Client: The target is the bacterial toxin HicA: MGQFEKILLKILCGTKDKDIDFADLCKVLGHLDFKERISGSHHIFHKDGMDEIINIQPNGSKAKPYQVKQVRQIILKYKLGGGIDA

The starting antibody Fv is: VH: QVQLQESGPGLVKPSQTLSLTCTVSGYSRDDAYFENWIRQHPGKGLEWIGYINYVDKTYYNPSLKSRVTISRDTSKNQFSLKLSSVTAADTAVYYCARFDSASFYWGQGTLVTVSS VL: DVVMTQSPLSLPVTLGQPASISCRSSQSLDNGLEDEGLEWFQQRPGQSPRLLIYGASNRASGVPDRFSGSGSGTDFTLKISRVEAEDVGVYYCYQLDFDTRTFGQGTKLEIK

In silico complex, binder last:
């Protein structure tokens, strides 16, 4: 299992939201082909065919748990998890 | 503080491949970054060539896409530009640049002349 | 492709007077956020560019408050409230709201 799949699984399981590195959250979105731009501390992601725009920012080195939850919900809604669906 | 430095030949013959490397040094607060190549023709404005992101996906200026390859080697803190089949119209100052956390770090630029 | 069009291309200004530079995008940069993917860069003579404004209206670190950005959708403006000698150079708008990135043609600001 590659690094991307390990991080994606960690996000999808929903029990470790306080322990997701911000860089890893961004990398997962990048591997899922989200377009990205950075504005100040905010990383703004969008993907064609989706209504949502993901706007996230770090808390130190960590992602904010409520933003991890938002990302998980979008991954599940649009079935972006491939063969790793929870 | 992040610092960038371009390196490569200053003179390239027509029809050859222009090859430049950017060396990145110093610390960034953000691991999510975009590593860009931008050029400026003599007396002209800036032209974005392309970038490679932190998950190795590349995005290129459509007018150059057929001739451009951007790559990176994170073990050496480097990213590179290859521009194939050059002509005199490719003579420019070439900048590498890294964008992260609302900071845009630029190299000093290097002049590449395409001439017989 | 997204085309960014600046006006004027040449802007002679008297020291201490205001300056205004317009940038128009061929496609709307309004993506449902208050923060558009539009930046302004300054290039002083003989120097590499530097970031002035991000998100259409936010000053980058170390940029004097006489610089301000505004606009949304397709029309954006950079203003300098009082031009100083150090402001001589070329100003570029830059869009980053799509897969590709595009600079405007540049506006050369000169002291007359």
């Amino acid at each position: 299992m590659g690094q991307f799949e390990k991080i994606l699984l960690k996000i999808l399981c929903g029990t470790k939201d306080k322990d997701i590195d911000f860089a890893d959250l961004c990398k997962v979105l990048g591997h899922l082909d989200f377009k990205e731009r950075i504005s100040g501390s905010h990383h703004i992601f969008h993907k064609d065919g989706m209504d949502e725009i993901i706007n996230i920012q770090p808390n130190g080195s960590k992602a904010k748990p409520y933003q991890v939850k938002q990302v998980r919900q979008i991954i599940l809604k649009y079935k972006l998890g491939g063969g790793i669906d929870a | 503080q992040v610092q960038l430095q371009e390196s490569g030949p200053g003179l390239v013959k027509p029809s050859q491949t222009l090859s430049l490397t950017c060396t990145v040094s110093g610390y960034s607060r953000d691991d999510a970054y975009f590593e860009n190549w931008i050029r400026q023709h003599p007396g002209k404005g800036l032209e974005w060539i392309g970038y490679i992101n932190y998950v190795d996906k590349t995005y290129y200026n459509p007018s150059l896409k057929s001739r451009v390859t951007i790559s990176r080697d994170t073990s050496k803190n480097q990213f590179s530009l290859k521009l194939s089949s050059v002509t005199a119209a490719d003579t420019a100052v070439y900048y590498c640049a890294r964008f992260d956390s609302a900071s845009f770090y630029w190299g000093q630029g290097t002049l590449v002349t395409v001439s017989s | 492709d997204v085309v960014m069009t600046q006006s004027p291309l040449s802007l002679p200004v008297t020291l201490g007077q205001p300056a205004s530079i317009s940038c128009r995008s061929s496609q709307s940069l309004d993506n449902g956020l208050e923060d558009e993917g539009l930046e302004w860069f300054q290039q002083r003579p003989g120097q590499s560019p530097r970031l002035l404004i991000y998100g259409a209206s936010n000053r980058a670190s170390g940029v004097p408050d006489r610089f301000s950005g505004s606009g949304s959708g397709t029309d954006f403006t950079l203003k300098i409230s009082r031009v100083e000698a150090e402001d001589v150079g070329v100003y570029y708008c830059y869009q980053l709201d799509f897969d590709t990135r595009t600079f405007g043609q540049g506006t050369k600001l000169e002291i007359k």

Consultant: All the structures and binding effects here come from computation rather than measurement.

Client: Numbering each chain sequentially, the first mutant combines heavy-chain D31V and Y54W. D31 grazes target A23, while Y54 rests against target C26, K27 and E36, hydrogen-bonding to E36 and the C26 backbone. Is it predicted to bind more strongly or more weakly than the start?

Consultant: Far more weakly, so the start remains the running best. No reliable pose emerges. Losing the tyrosine hydroxyl may cost hydrogen bonds, but either change could be responsible.

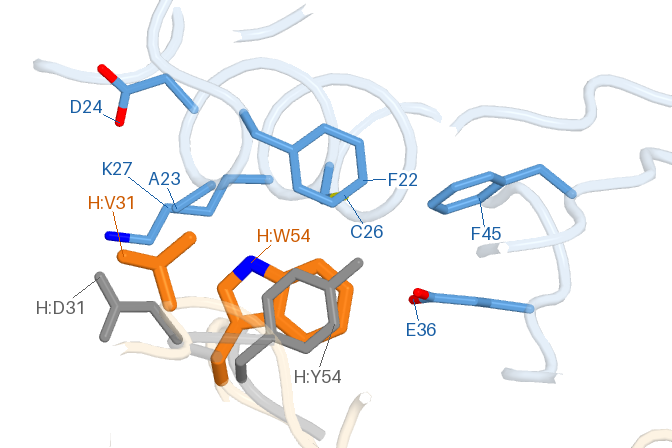
Heavy-chain D31V and Y54W are overlaid on the earlier pose near target A23, C26, K27 and E36, with old side chains gray, new ones orange and target residues blue. The close-ups each come from a single predicted structure, whose polar contacts are dashed; the text counts only contacts that most of the models share.

Client: Light-chain Y54, in the framework, lies against target S39 and G40. Does Y54T outperform the running best?

Consultant: No, its predicted binding is far worse, and its placement is uncertain. Threonine is probably too short to replace a ring lying over these small residues.

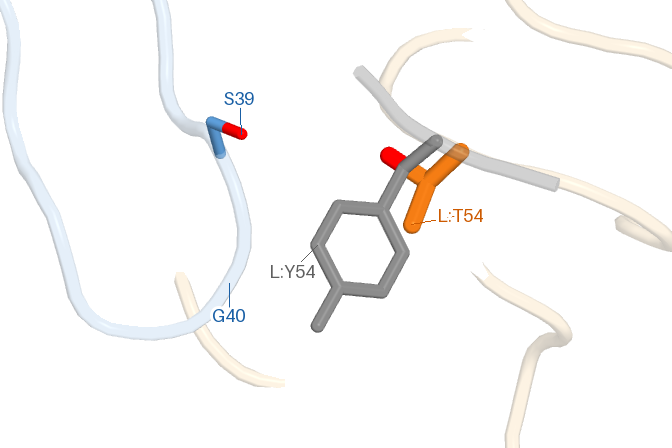
Light-chain Y54T is shown beside target S39 and G40.

Client: Light-chain Y54K replaces that same ring, and light-chain L96M replaces a leucine touching target R37. Should this pair be avoided?

Consultant: Yes, modelled binding drops sharply, with no dependable pose. Losing the ring again could explain it, leaving methionine's effect unknown.

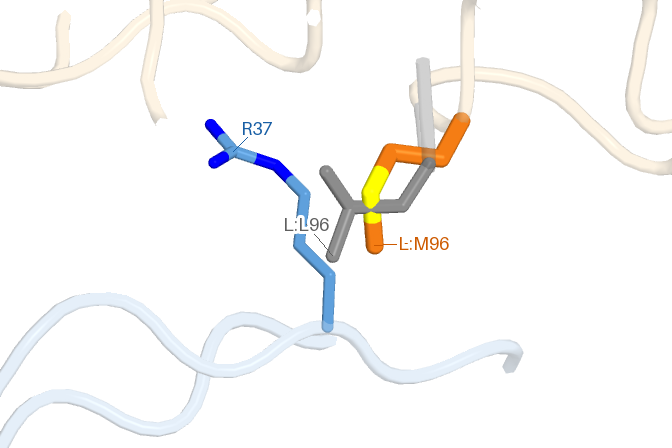
Light-chain L96M is shown beside target R37.

Client: Heavy-chain D31F alters the residue grazing target A23. Heavy-chain K57E replaces a lysine that salt-bridges target D33 and hydrogen-bonds to the target backbone at G30 and H31. How does this mutant compare with the running best?

Consultant: Its predicted affinity falls far short, and no convincing complex forms. Glutamate would plausibly repel target D33, though the phenylalanine may also contribute.

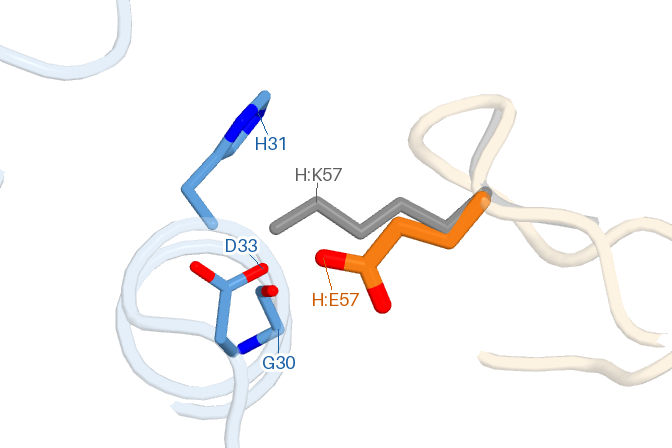
Heavy-chain K57E is overlaid on the earlier pose near target G30, H31 and D33.

Client: Light-chain N31 touches target I53. Light-chain D35 makes a salt bridge and a backbone hydrogen bond with target R37, and hydrogen-bonds to target S39. Do N31L and D35I together make a stronger or weaker binder?

Consultant: A stronger one in the predictions, and it becomes the running best. L31 contacts target R37 and I53, while I35 keeps the backbone bond and settles against target H42 and I44. Light-chain F98 gains contact with target K35, E36 and I44. Heavy-chain K57 loses its bonds to the target backbone, and light-chain D97 its salt bridge to target R37. Added nonpolar packing seems to outweigh the polar losses, though neither change can take sole credit.

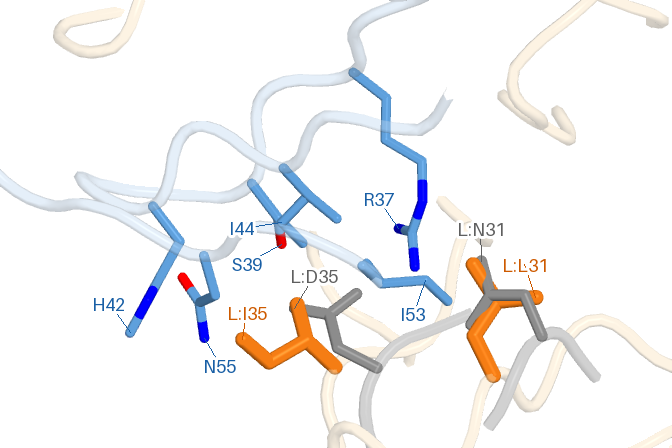
Light-chain N31L and D35I are shown among target R37, S39, H42, I44 and I53.

Client: Light-chain D97 now only brushes target R37. Does D97L outperform the running best?

Consultant: No, it is predicted to underperform badly. L97 makes a backbone hydrogen bond to R37, but neighbouring light-chain F98 loses contact with target F45. Aspartate may help position the loop, or offer favorable charge near the arginine.

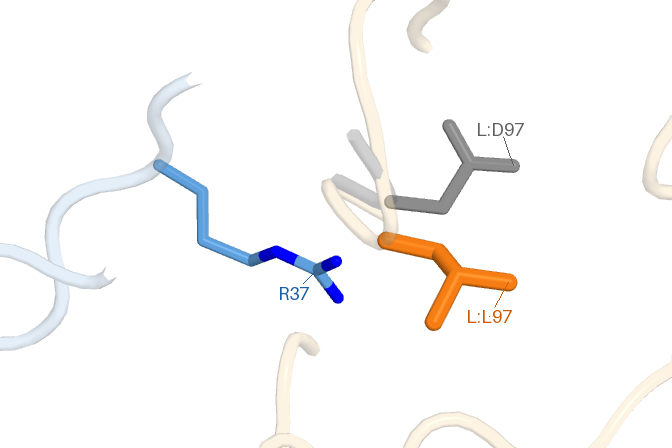
Light-chain D97L is shown beside target R37.

Client: Light-chain L31 sits against target R37 and I53. Should L31I be avoided?

Consultant: Yes, computed binding drops. I31 keeps only I53, light-chain I35 loses target I44, and light-chain F98 loses target E36. Branching closer to the backbone probably fits this patch less well.

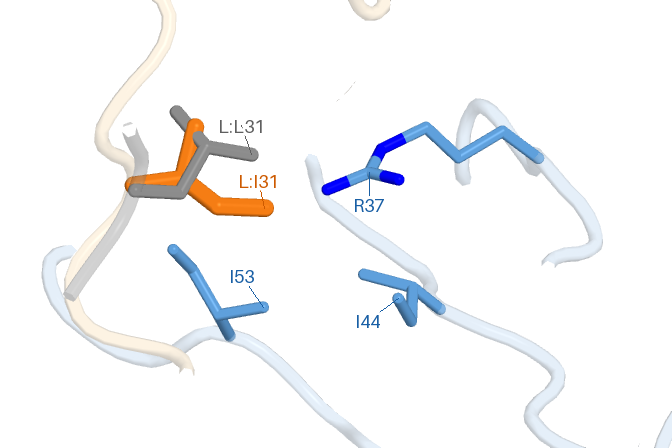
Light-chain L31I is shown with target R37, I44 and I53.

Client: Heavy-chain A32 scarcely reaches target I38 and H43. How does A32L compare with the running best in affinity?

Consultant: It comes out ahead in the predictions and is carried forward. L32 nestles against target F22, A23, C26, K27 and H43. Heavy-chain D31 loses packing with target A23, as does light-chain F98 with target E36, but leucine apparently compensates by filling space between the target's helix and strand.

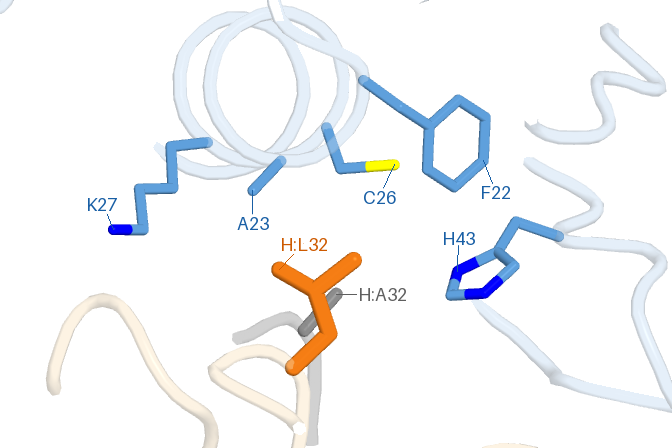
Heavy-chain A32L is shown with target F22, A23, C26, K27 and H43.

Client: Light-chain E36 skims target R37, and light-chain T100 has no lasting target contact. Is the mutant with E36Q and T100S stronger or weaker?

Consultant: Neither; predicted binding is about equal, so the running best stays. Q36 skims target S39, and S100 remains unengaged. The backbone bond to target R37 passes from light-chain I35 to L96, and light-chain F98 also meets that arginine. Both changed positions appear peripheral.

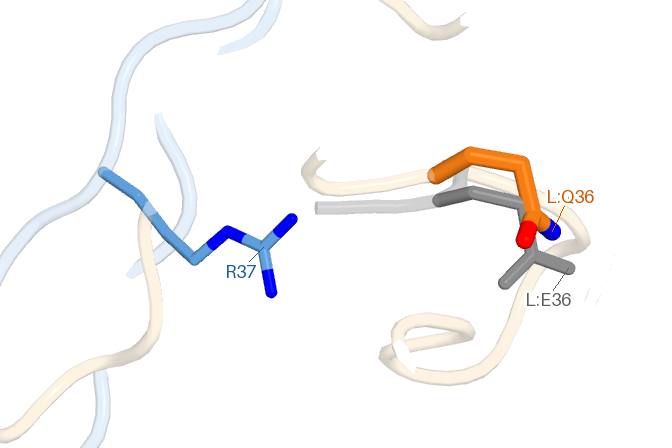
Light-chain E36Q is shown near target R37.

Client: Heavy-chain L32 occupies that space beside the target helix, and light-chain L31 touches target I53. Does combining L32W and L31Y outperform the running best?

Consultant: No, modelled binding is much weaker. W32 keeps leucine's contacts except target K27, and Y31 only grazes target R37 and I53, although light-chain L33 gains target I44. One or both rings may be too bulky.

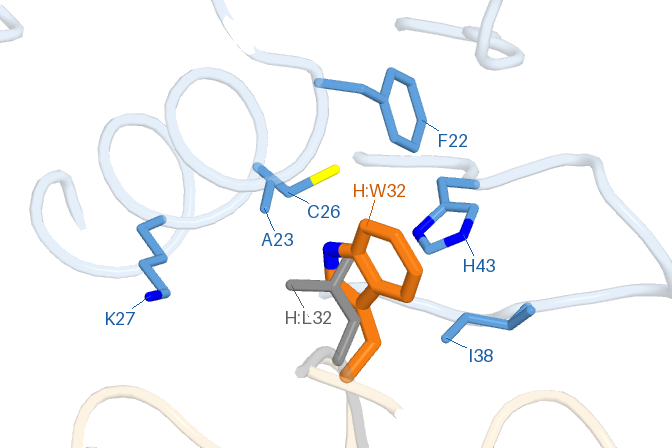
Heavy-chain L32W is shown with target F22, A23, C26, K27 and H43.

Client: Heavy-chain L32I alters the same leucine. Light-chain D99Q replaces an aspartate that salt-bridges target K35 but lies near the similarly charged target D48. Should this pair be avoided?

Consultant: Yes, expected binding drops. I32 misses target K27, while Q99 touches K35 and hydrogen-bonds to D48. Heavy-chain Y54 regains its bond to the target C26 backbone. Target R37 again switches its backbone bond from light-chain I35 to L96 and meets light-chain F98. Losing the K27 contact or the salt bridge may outweigh the relief from repulsion.

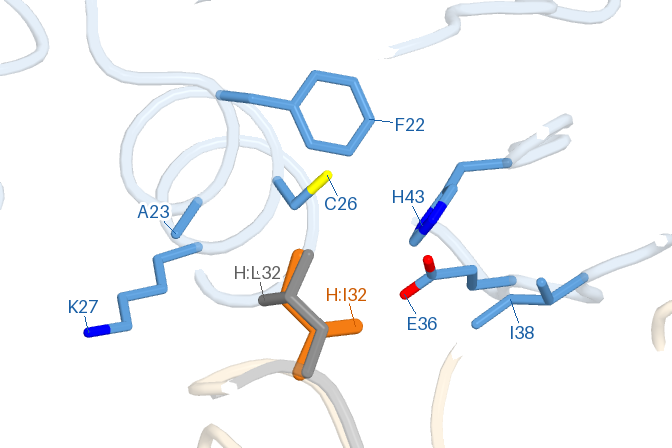
Heavy-chain L32I is shown with target F22, A23, C26, K27 and H43.

Client: Light-chain E34 makes no consistent target contact. How does E34G compare with the running best?

Consultant: It matches closely in predicted affinity and is not kept. Glycine makes no stable contact either, though light-chain L33 gains target I44. The glutamate side chain seems dispensable.

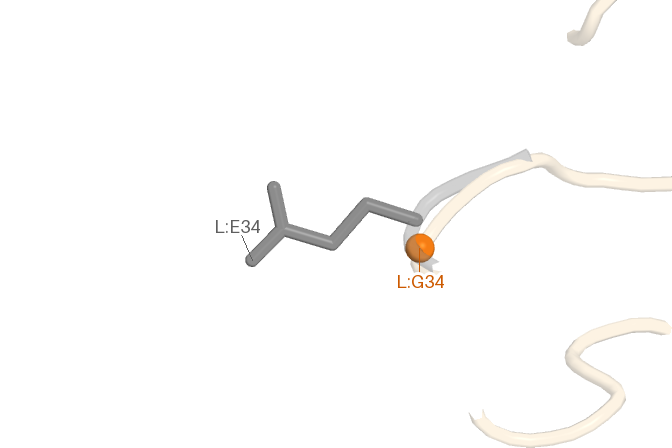
Light-chain E34G is shown with no target residue close enough to draw.

Client: Heavy-chain K57 currently bonds to the target H31 backbone and salt-bridges target D33, while light-chain L96 touches target R37. Do K57H and L96Y give a stronger or weaker binder?

Consultant: A weaker one, as modelled. H57 touches H31 and D33, hydrogen-bonding to the latter, and Y96 still meets R37. Light-chain L33 gains target I44, but heavy-chain L32 loses target K27. Mostly neutral histidine may suit D33 less well than lysine, though tyrosine's effect cannot be separated out.

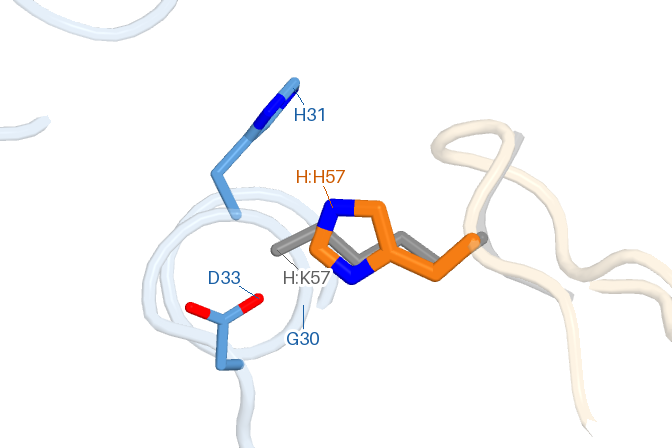
Heavy-chain K57H is shown with target G30, H31 and D33.

Client: Light-chain I35 contacts target H42 and I44 and makes a backbone bond with R37, while light-chain Y54 covers target S39 and G40. Does I35K with Y54E outperform the running best?

Consultant: No, it is predicted to fall far behind, with no trustworthy pose. Putting charges in place of these packing side chains probably disrupts one or both patches.

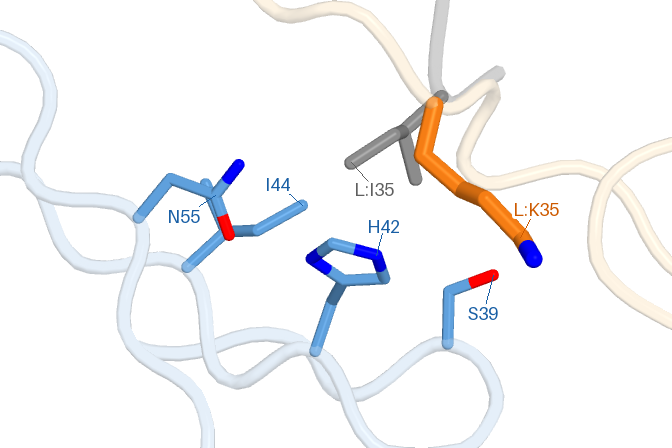
Light-chain I35K is overlaid on the earlier pose near target S39, H42, I44 and N55.

Client: Heavy-chain S101 lightly brushes target I38, G40 and H43. Should S101D be avoided?

Consultant: Not necessarily; it is neutral in the predictions, and the running best stays. Aspartate makes no persistent contact, suggesting that serine's glancing ones contribute little.

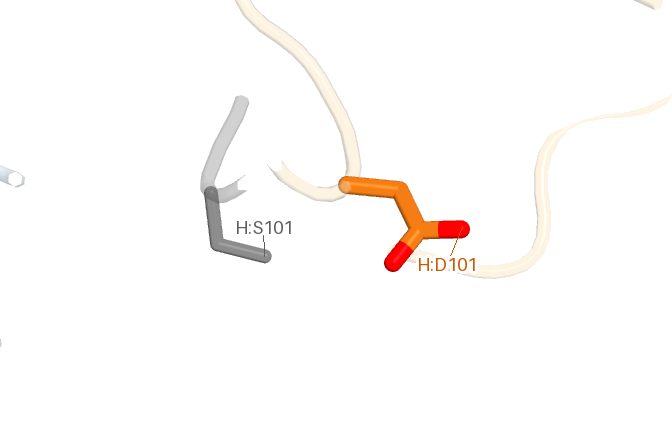
Heavy-chain S101D is shown with the old binder overlaid on the new pose and no target residue close enough to draw.

Client: Light-chain L31 touches target I53, and light-chain L33 touches target N55. How does L31G with L33M compare with the running best?

Consultant: Its computed affinity falls far short, and there is no reliable pose to explain why. Glycine may remove packing and loosen the loop, but methionine could matter too.

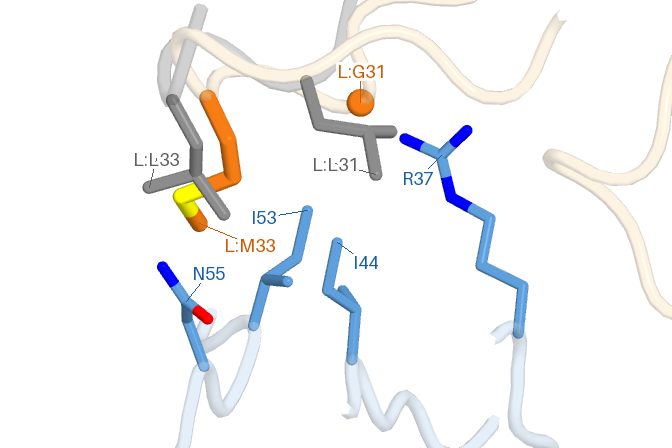
Light-chain L31G and L33M are overlaid on the earlier pose near target R37, I44, I53 and N55.

Client: Which design is best overall?

Consultant: The one carrying light-chain N31L and D35I with heavy-chain A32L. It has a confidently modelled interface and is predicted to bind far better than the start: VH: QVQLQESGPGLVKPSQTLSLTCTVSGYSRDDLYFENWIRQHPGKGLEWIGYINYVDKTYYNPSLKSRVTISRDTSKNQFSLKLSSVTAADTAVYYCARFDSASFYWGQGTLVTVSS VL: DVVMTQSPLSLPVTLGQPASISCRSSQSLDLGLEIEGLEWFQQRPGQSPRLLIYGASNRASGVPDRFSGSGSGTDFTLKISRVEAEDVGVYYCYQLDFDTRTFGQGTKLEIK

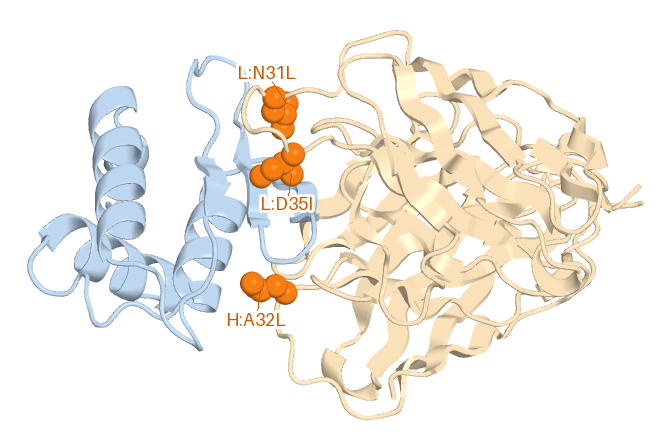
The whole final complex shows the target in pale blue and the binder in pale orange, with side chains that differ from the start as orange spheres.

Client: What does this target want from a binder?

Consultant: The predictions favor medium-sized nonpolar side chains on two patches. Heavy-chain L32 fits against the target's F22 to K27 helix and H43, while light-chain L31 and I35 cover target I53, H42 and I44. Shape appears to matter, since even isoleucine at light-chain 31 does worse.

They also favor keeping light-chain Y54 over target S39 and G40, and light-chain D97 near target R37. The salt bridges from heavy-chain K57 to target D33 and light-chain D99 to target K35 look worth preserving, as does heavy-chain Y54 against target C26, K27 and E36, though that evidence comes from paired changes. Light-chain F98 spreads over target K35, I44, F45, H46 and I53, but no mutant replaces it.

The predictions argue against large rings or glycine in place of the two new leucines, an acid facing target D33, and charges at light-chain 35 and 54 together, again judging from paired changes. The changes tried at light-chain 34, 36 and 100 and heavy-chain 101 offer no predicted gain.